# Minibinder variants against Burkholderiales 1,4-dihydroxy-2-naphthoyl-CoA hydrolase

The target was 1,4-dihydroxy-2-naphthoyl-CoA hydrolase from Burkholderiales.

Target sequence: MRDMKTPSSPPGAEIGFAWPIRVYYEDTDAGGIVFYANYLKFFERARTEWLRACGIEQGRLARETGTLFIVSSTALDYRSPARLDDLLTIVSRIERLGRASVDFAQEAWRDGTLLATGTIRVGCVDAAALRPTAIAPAVLAALRRGPPDTRPNNGAGNTGTGVSTAGI

Starting binder sequence: SQEELFMEFWRLMNELADVPTPEQKADYEELDDMFEEVLDIENTDPEKAREIIEKGLEMVRKLLQ

Predicted structure:
């Protein structure tokens, strides 16, 4: 069994939230290489797990507040391919935290090799009107504190201990 | 209407490049602050909110040139 603390990371990777993703067959195209759009899914999973680690479940938050998180813009740079069975580490950090939006910087690593980078703006909207609205205070507070100092290893850590708030 | 201007402001901000140039960074931050202020005050001081929206639209359109 591999120690989750052993994946190679760039200098400074400890500053962000890290989430492991195994490349599955469904993530690849005909050449066995991750189809470029699936990095958006990997990044979204990492942001979701960040919120879960803070005790925030997006489905519950949506039901309770009537708000949704929508990606409003993305920019990705692809540097090196990922392949079937690769174990990626997605590193996420917040570059800007506003009242109605969050700018994430996210990176996909395989060991010491940077595969892709992205900047992602997530906006909070009222679900009925799709109009920008303020991020719930508990979510904003959790994002300001930053991710917990744990590196989640699986779905077995699926325990809700925090505030019910919407996801990013 | 003011709502139409507000939604246009948001739409145009989303068209900005996600990574500003160093020269644009302060302007991007100011636009974000202006948008957030509109959300804070649009119901309590709609006249000021409109002024901020109109200034923001001018700024974002210039950045999108």

All structures and binding changes came from computational predictions of each variant's interface, and none was measured.

## 1. p.Met13Trp + p.Val19Gln

The predicted verdict on p.Met13Trp + p.Val19Gln was essentially unchanged binding. In binder helix 1, Met13 had only grazed target Arg121, whereas Trp13 packed against target Arg96 and Arg121. Loop residue Gln19 kept valine's contact with target Thr119. Losses elsewhere may have offset the added packing, and the starting design remained the template, the best design so far.

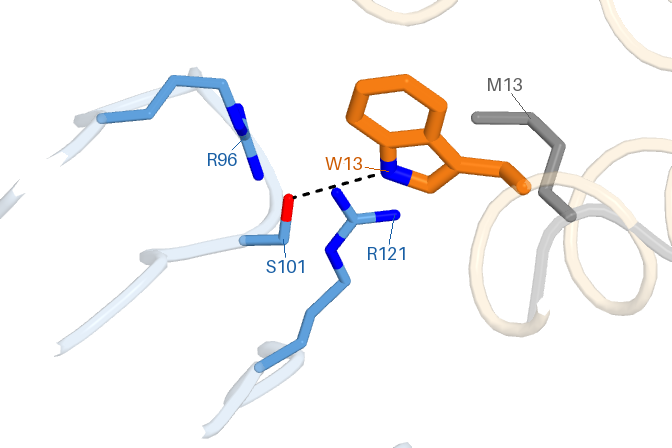
Mutation p.Met13Trp, with the old side chain gray, the new one orange, and target Arg96, Ser101 and Arg121 blue. Throughout, dashed lines are the polar contacts of just the one model drawn; the text counts only contacts that most of the models share.

## 2. p.Asp32Asn + p.Glu36Phe

The affinity of p.Asp32Asn + p.Glu36Phe was estimated to be lower than the template's. In binder helix 2, Asp32 had formed a salt bridge with target Arg96, and Glu36 a hydrogen bond to the backbone of target Arg99. The variant lost both charges and could not be placed reliably, leaving each mutation's share unresolved.

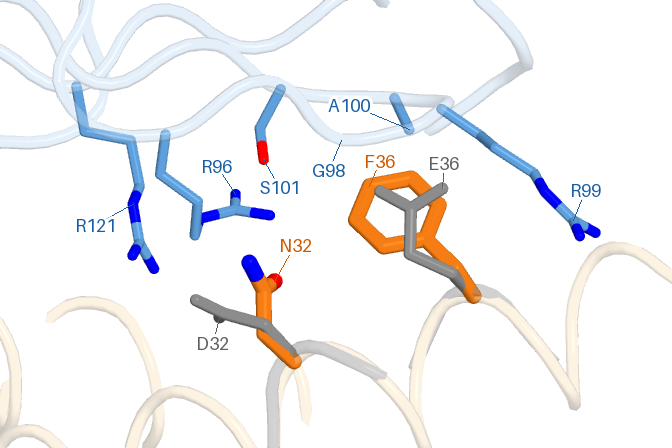
Mutations p.Asp32Asn + p.Glu36Phe, overlaid on the template's pose, with target Arg96, Arg99 and Arg121.

## 3. p.Trp10Lys + p.Asp32Pro

Against the template, p.Trp10Lys + p.Asp32Pro had lower predicted affinity. Binder Trp10 had rested on target Pro132, and binder Asp32 had paired with target Arg96; the new contacts were uncertain. Either losing an aromatic surface or distorting helix 2 with proline could have been responsible.

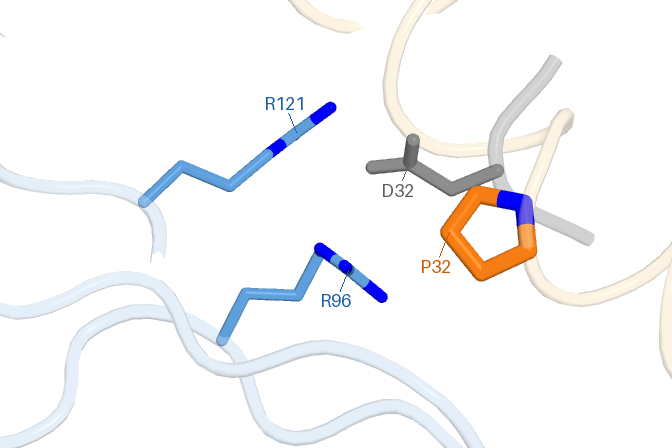
Mutation p.Asp32Pro, overlaid on the template's pose, with target Arg96 and Arg121.

## 4. p.Asp18Pro

On this prediction, p.Asp18Pro made binding stronger. In the binder's loop, Asp18 had hydrogen-bonded to target Ser73 and the Ala75 backbone. Proline gave up those bonds and packed against target Thr74 and Ala75, while binder Trp10 reached target Ile70. A rigid, nonpolar ring may have suited this strand better than a carboxylate. The variant became the template.

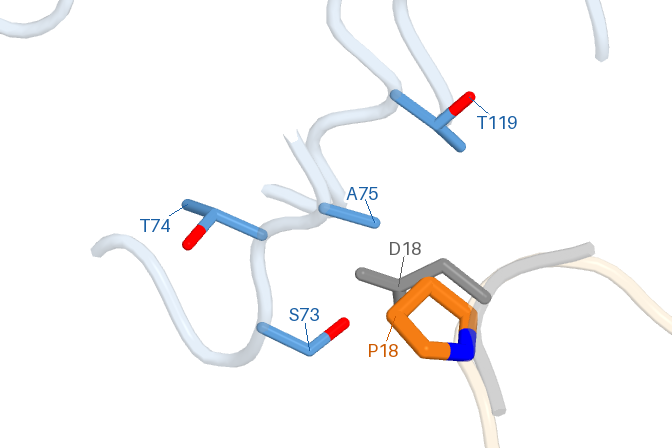
Mutation p.Asp18Pro with target Ser73, Thr74, Ala75 and Thr119.

## 5. p.Phe6Glu

For the binder carrying p.Phe6Glu, modelled association was strongly disfavored relative to the template. Phe6, in binder helix 1, had lain against target Arg131 and Pro132. No dependable arrangement emerged with glutamate, which probably could not replace the ring's flat, nonpolar surface.

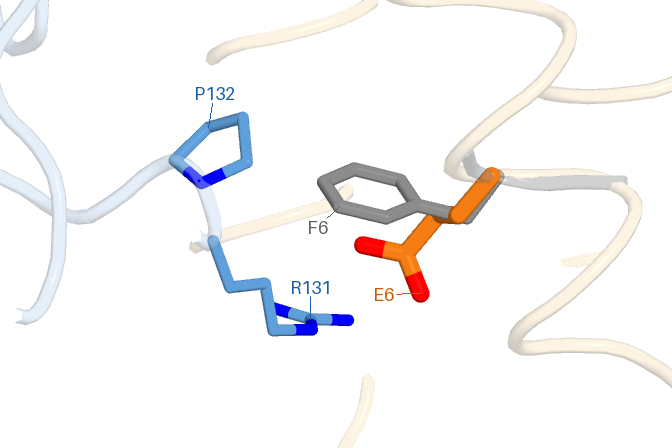
Mutation p.Phe6Glu, overlaid on the template's pose, with target Arg131 and Pro132.

## 6. p.Leu39Trp

The computed verdict on p.Leu39Trp was reduced binding. Leu39, in binder helix 2, had made only marginal contact. Tryptophan packed against target Ala100, Pro132 and Thr133 and hydrogen-bonded to the Pro132 backbone, but binder Trp10 lost target Ile70 and Val125. The bulkier ring may have gained local contacts at the expense of the fit elsewhere.

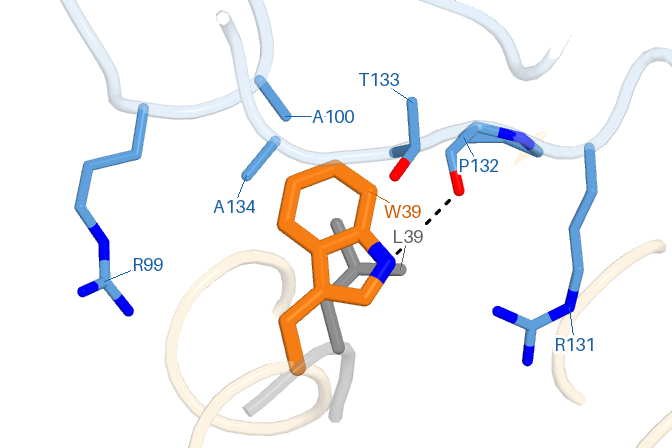
Mutation p.Leu39Trp with target Ala100, Arg131, Pro132 and Thr133.

## 7. p.Phe6Asp

The p.Phe6Asp variant's affinity was estimated to be far below the template's. The binder ring that had covered target Arg131 and Pro132 was gone, and the binding geometry was uncertain. As in step 5, an acid seemed a poor substitute for aromatic packing, even beside an arginine.

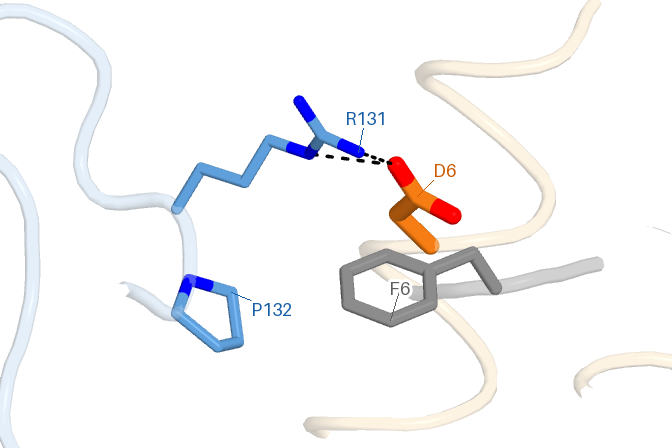
Mutation p.Phe6Asp with target Arg131 and Pro132.

## 8. p.Asp33Pro + p.Leu39Ile

Compared with the template, p.Asp33Pro + p.Leu39Ile had similar predicted affinity. Binder position 33, in helix 2, made no consistent target contact before or after. Ile39 settled against target Pro132 and Thr133, while binder Glu3 lost its packing on target Arg131. These changes may have balanced, and neither mutation was retained.

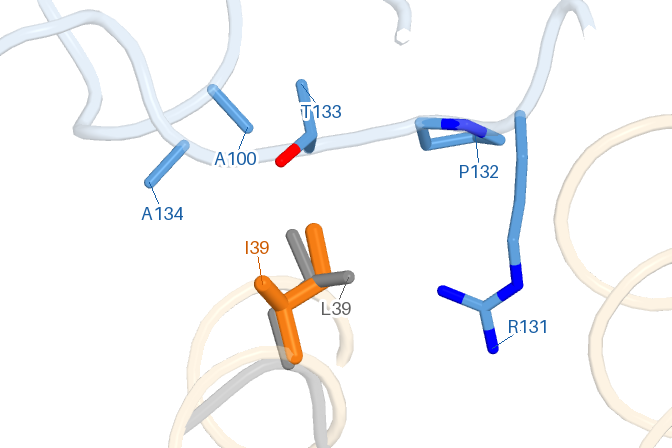
Mutation p.Leu39Ile with target Ala100, Arg131, Pro132 and Thr133.

## 9. p.Asp32Asn + p.Glu36Asp

As predicted here, p.Asp32Asn + p.Glu36Asp strengthened binding. Binder Asp32 had bridged target Arg96 and Arg121 but also sat near target Asp103. Neutral Asn32 kept the Arg96 packing and may have relieved repulsion between the acids. Binder Asp36 preserved glutamate's charge and its contacts with target Gly98 and Arg99. Neither mutation could be credited alone, and both entered the template.

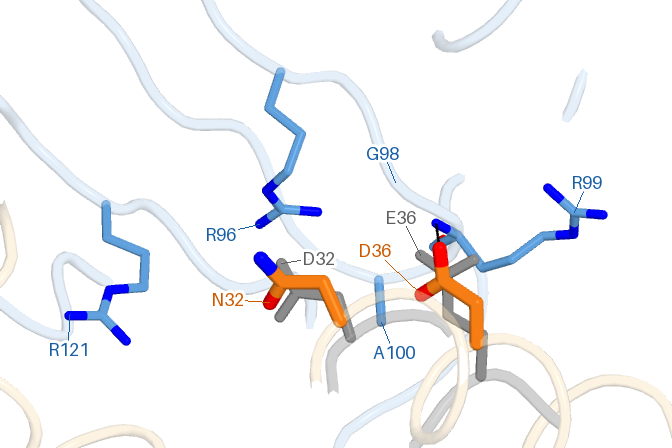
Mutations p.Asp32Asn + p.Glu36Asp with target Arg96, Gly98, Arg99 and Arg121.

## 10. p.Asp36Asn

With p.Asp36Asn, computed association was heavily disfavored relative to the template. Binder Asp36 had hydrogen-bonded to the backbone of target Arg99, and the variant had no reliable placement. Because asparagine is nearly the same size, the result suggested that this target loop preferred a negative charge, consistent with step 2.

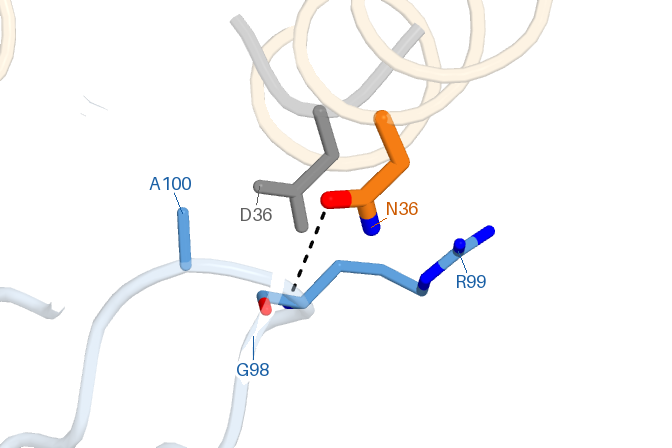
Mutation p.Asp36Asn with target Gly98, Arg99 and Ala100.

## 11. p.Asn32Glu + p.Glu42Ser

The predicted verdict on p.Asn32Glu + p.Glu42Ser was greatly reduced binding. Binder Glu32 formed salt bridges with target Arg96 and Arg121, while Ser42, further along helix 2, lost glutamate's bridge to target Arg131. Binder Asp36 also slipped off target Gly98. The added bridges did not rescue the pair, and the two mutations' effects could not be separated.

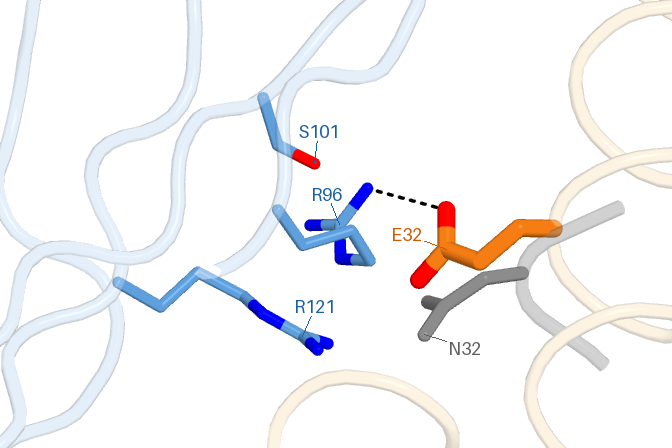
Mutation p.Asn32Glu with target Arg96, Ser101 and Arg121.

## 12. p.Trp10Leu

The affinity of p.Trp10Leu was estimated to be much lower than the template's. Binder Trp10 had covered target Gly123 and Pro132, whereas the leucine variant could not be positioned with confidence. Together with step 3, this suggested a need for the broad indole ring, which can fill space over a glycine; hydrophobicity alone appeared insufficient.

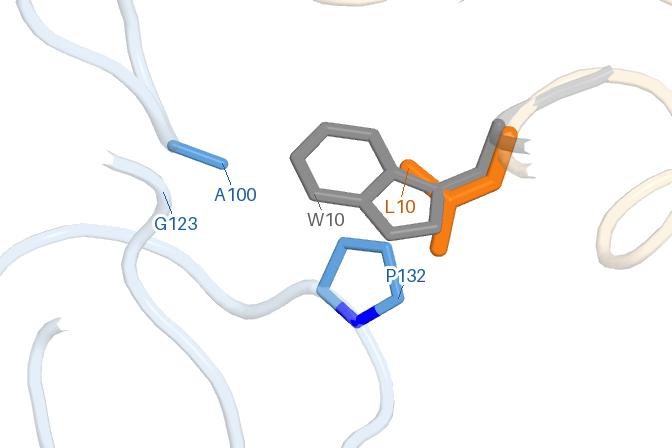
Mutation p.Trp10Leu, overlaid on the template's pose, with target Ala100, Gly123 and Pro132.

## 13. p.Glu3Arg

Relative to the template, p.Glu3Arg had far lower predicted affinity. Glu3, early in binder helix 1, had formed a salt bridge with target Arg131. Arginine put like charges together, and binder Phe6 lost its packing against target Arg131 and Pro132. Repulsion probably disturbed the neighboring aromatic contact as well.

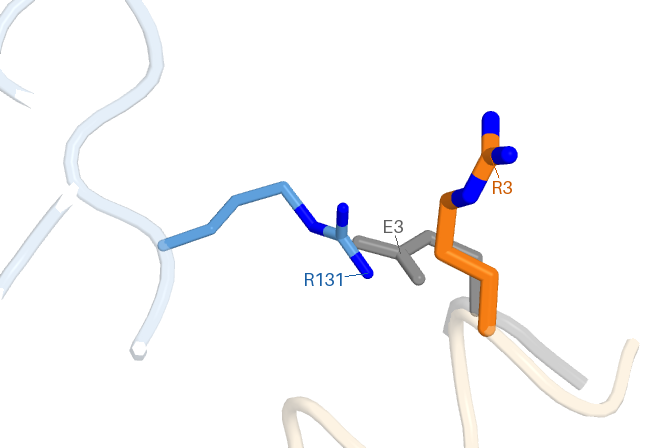
Mutation p.Glu3Arg with target Arg131.

## 14. p.Glu29Tyr

On this prediction, p.Glu29Tyr made binding stronger. Glu29, in binder helix 2, had lacked a stable partner, whereas tyrosine packed against target Arg96, plausibly because aromatic rings pair well with arginine. Binder Trp10 gained contact with target Ser101, and binder Asn14 and Ala17 with target Arg121, although binder Val19 left target Thr119. The mutation joined the template.

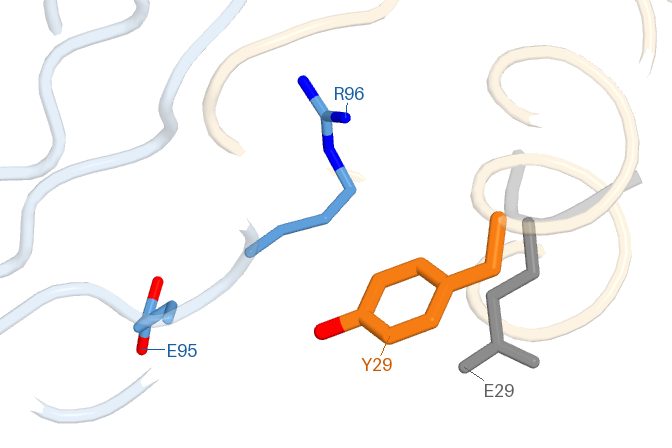
Mutation p.Glu29Tyr with target Glu95 and Arg96.

## 15. p.Glu42Asp

For the binder carrying p.Glu42Asp, modelled association was on par with the template. The shorter acid lost the salt bridge to target Arg131, suggesting that this bridge mattered little, at least while the charge remained. The template kept Glu42.

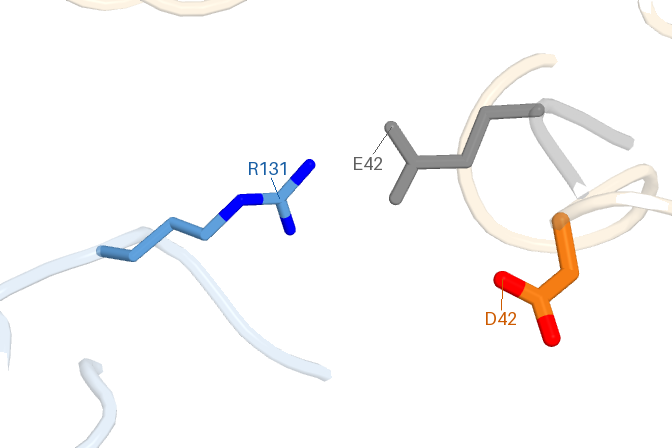
Mutation p.Glu42Asp with target Arg131.

## 16. p.Phe6Glu

The computed verdict on p.Phe6Glu, now in the updated template, was reduced binding. Binder Glu6 formed a salt bridge with target Arg131 in place of phenylalanine's packing on target Arg131 and Pro132. Even a formed charge pair apparently could not compensate for the ring.

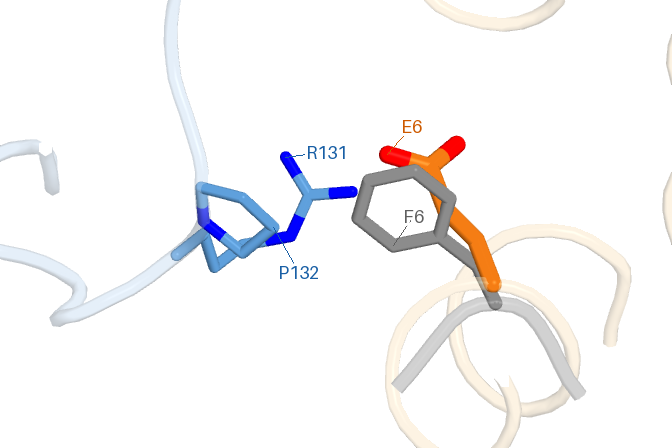
Mutation p.Phe6Glu with target Arg131 and Pro132.

## 17. p.Asn14Tyr + p.Pro18His

The affinity of p.Asn14Tyr + p.Pro18His was estimated to be far below the template's. In binder helix 1, Asn14 had hydrogen-bonded to target Ser72, Arg121 and, through its own backbone, Ser73; tyrosine bonded only to the Ser72 backbone. Binder His18 gained a bond to target Ser73 but lost proline's contact with target Thr119. Either disrupted hydrogen bonding or a looser loop could have contributed.

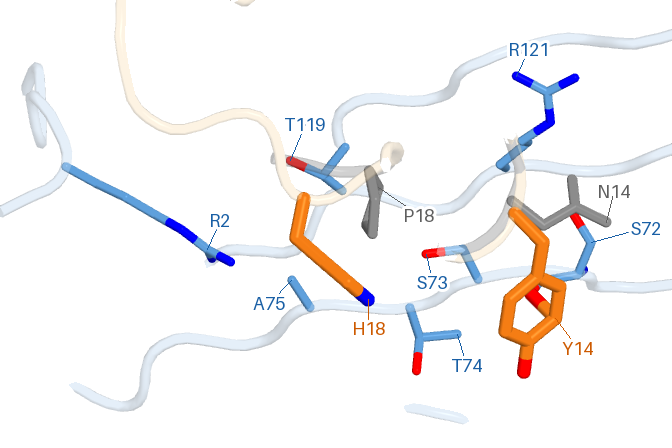
Mutations p.Asn14Tyr + p.Pro18His with target Ser72, Ser73, Thr74, Ala75, Thr119 and Arg121.

## Final design and interface preferences

The best design, from step 14, carried p.Asp18Pro + p.Glu29Tyr + p.Asp32Asn + p.Glu36Asp. Its interface was modelled with confidence, and its predicted binding far exceeded that of the starting binder.

Final binder sequence: SQEELFMEFWRLMNELAPVPTPEQKADYYELNDMFDEVLDIENTDPEKAREIIEKGLEMVRKLLQ

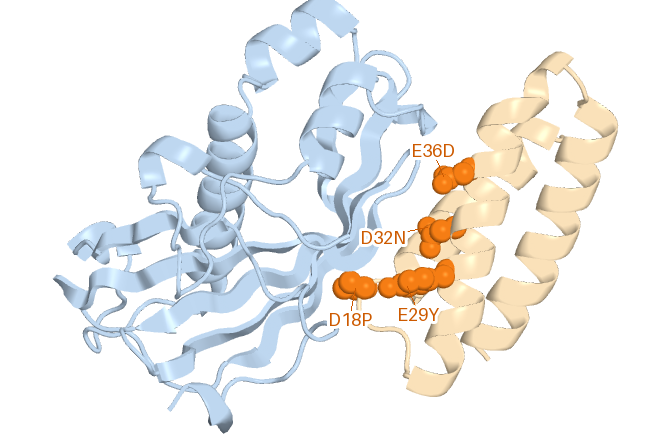
The final complex, with the target pale blue, the binder pale orange, and side chains differing from the start as orange spheres.

In binder helix 1, the predictions favored aromatic Phe6 and Trp10 around target Pro132, with acidic Glu3 facing target Arg131. Along target Ser72 to Ala75, they favored binder Pro18 and, less certainly, the small, polar Asn14. In binder helix 2, they favored aromatic Tyr29 against target Arg96 and an acid at position 36 beside target Arg99. Neutral binder Asn32, hydrogen-bonded to target Arg96 and Arg121, also appeared suitable, though it was never tested alone.

The predictions disfavored acids at binder position 6, smaller side chains at 10, a positive charge at 3, loss of charge at 36 and tryptophan at 39. Although the target site was rich in arginine, extra salt bridges did not reliably improve predicted binding, and at position 6 aromatic packing was preferred.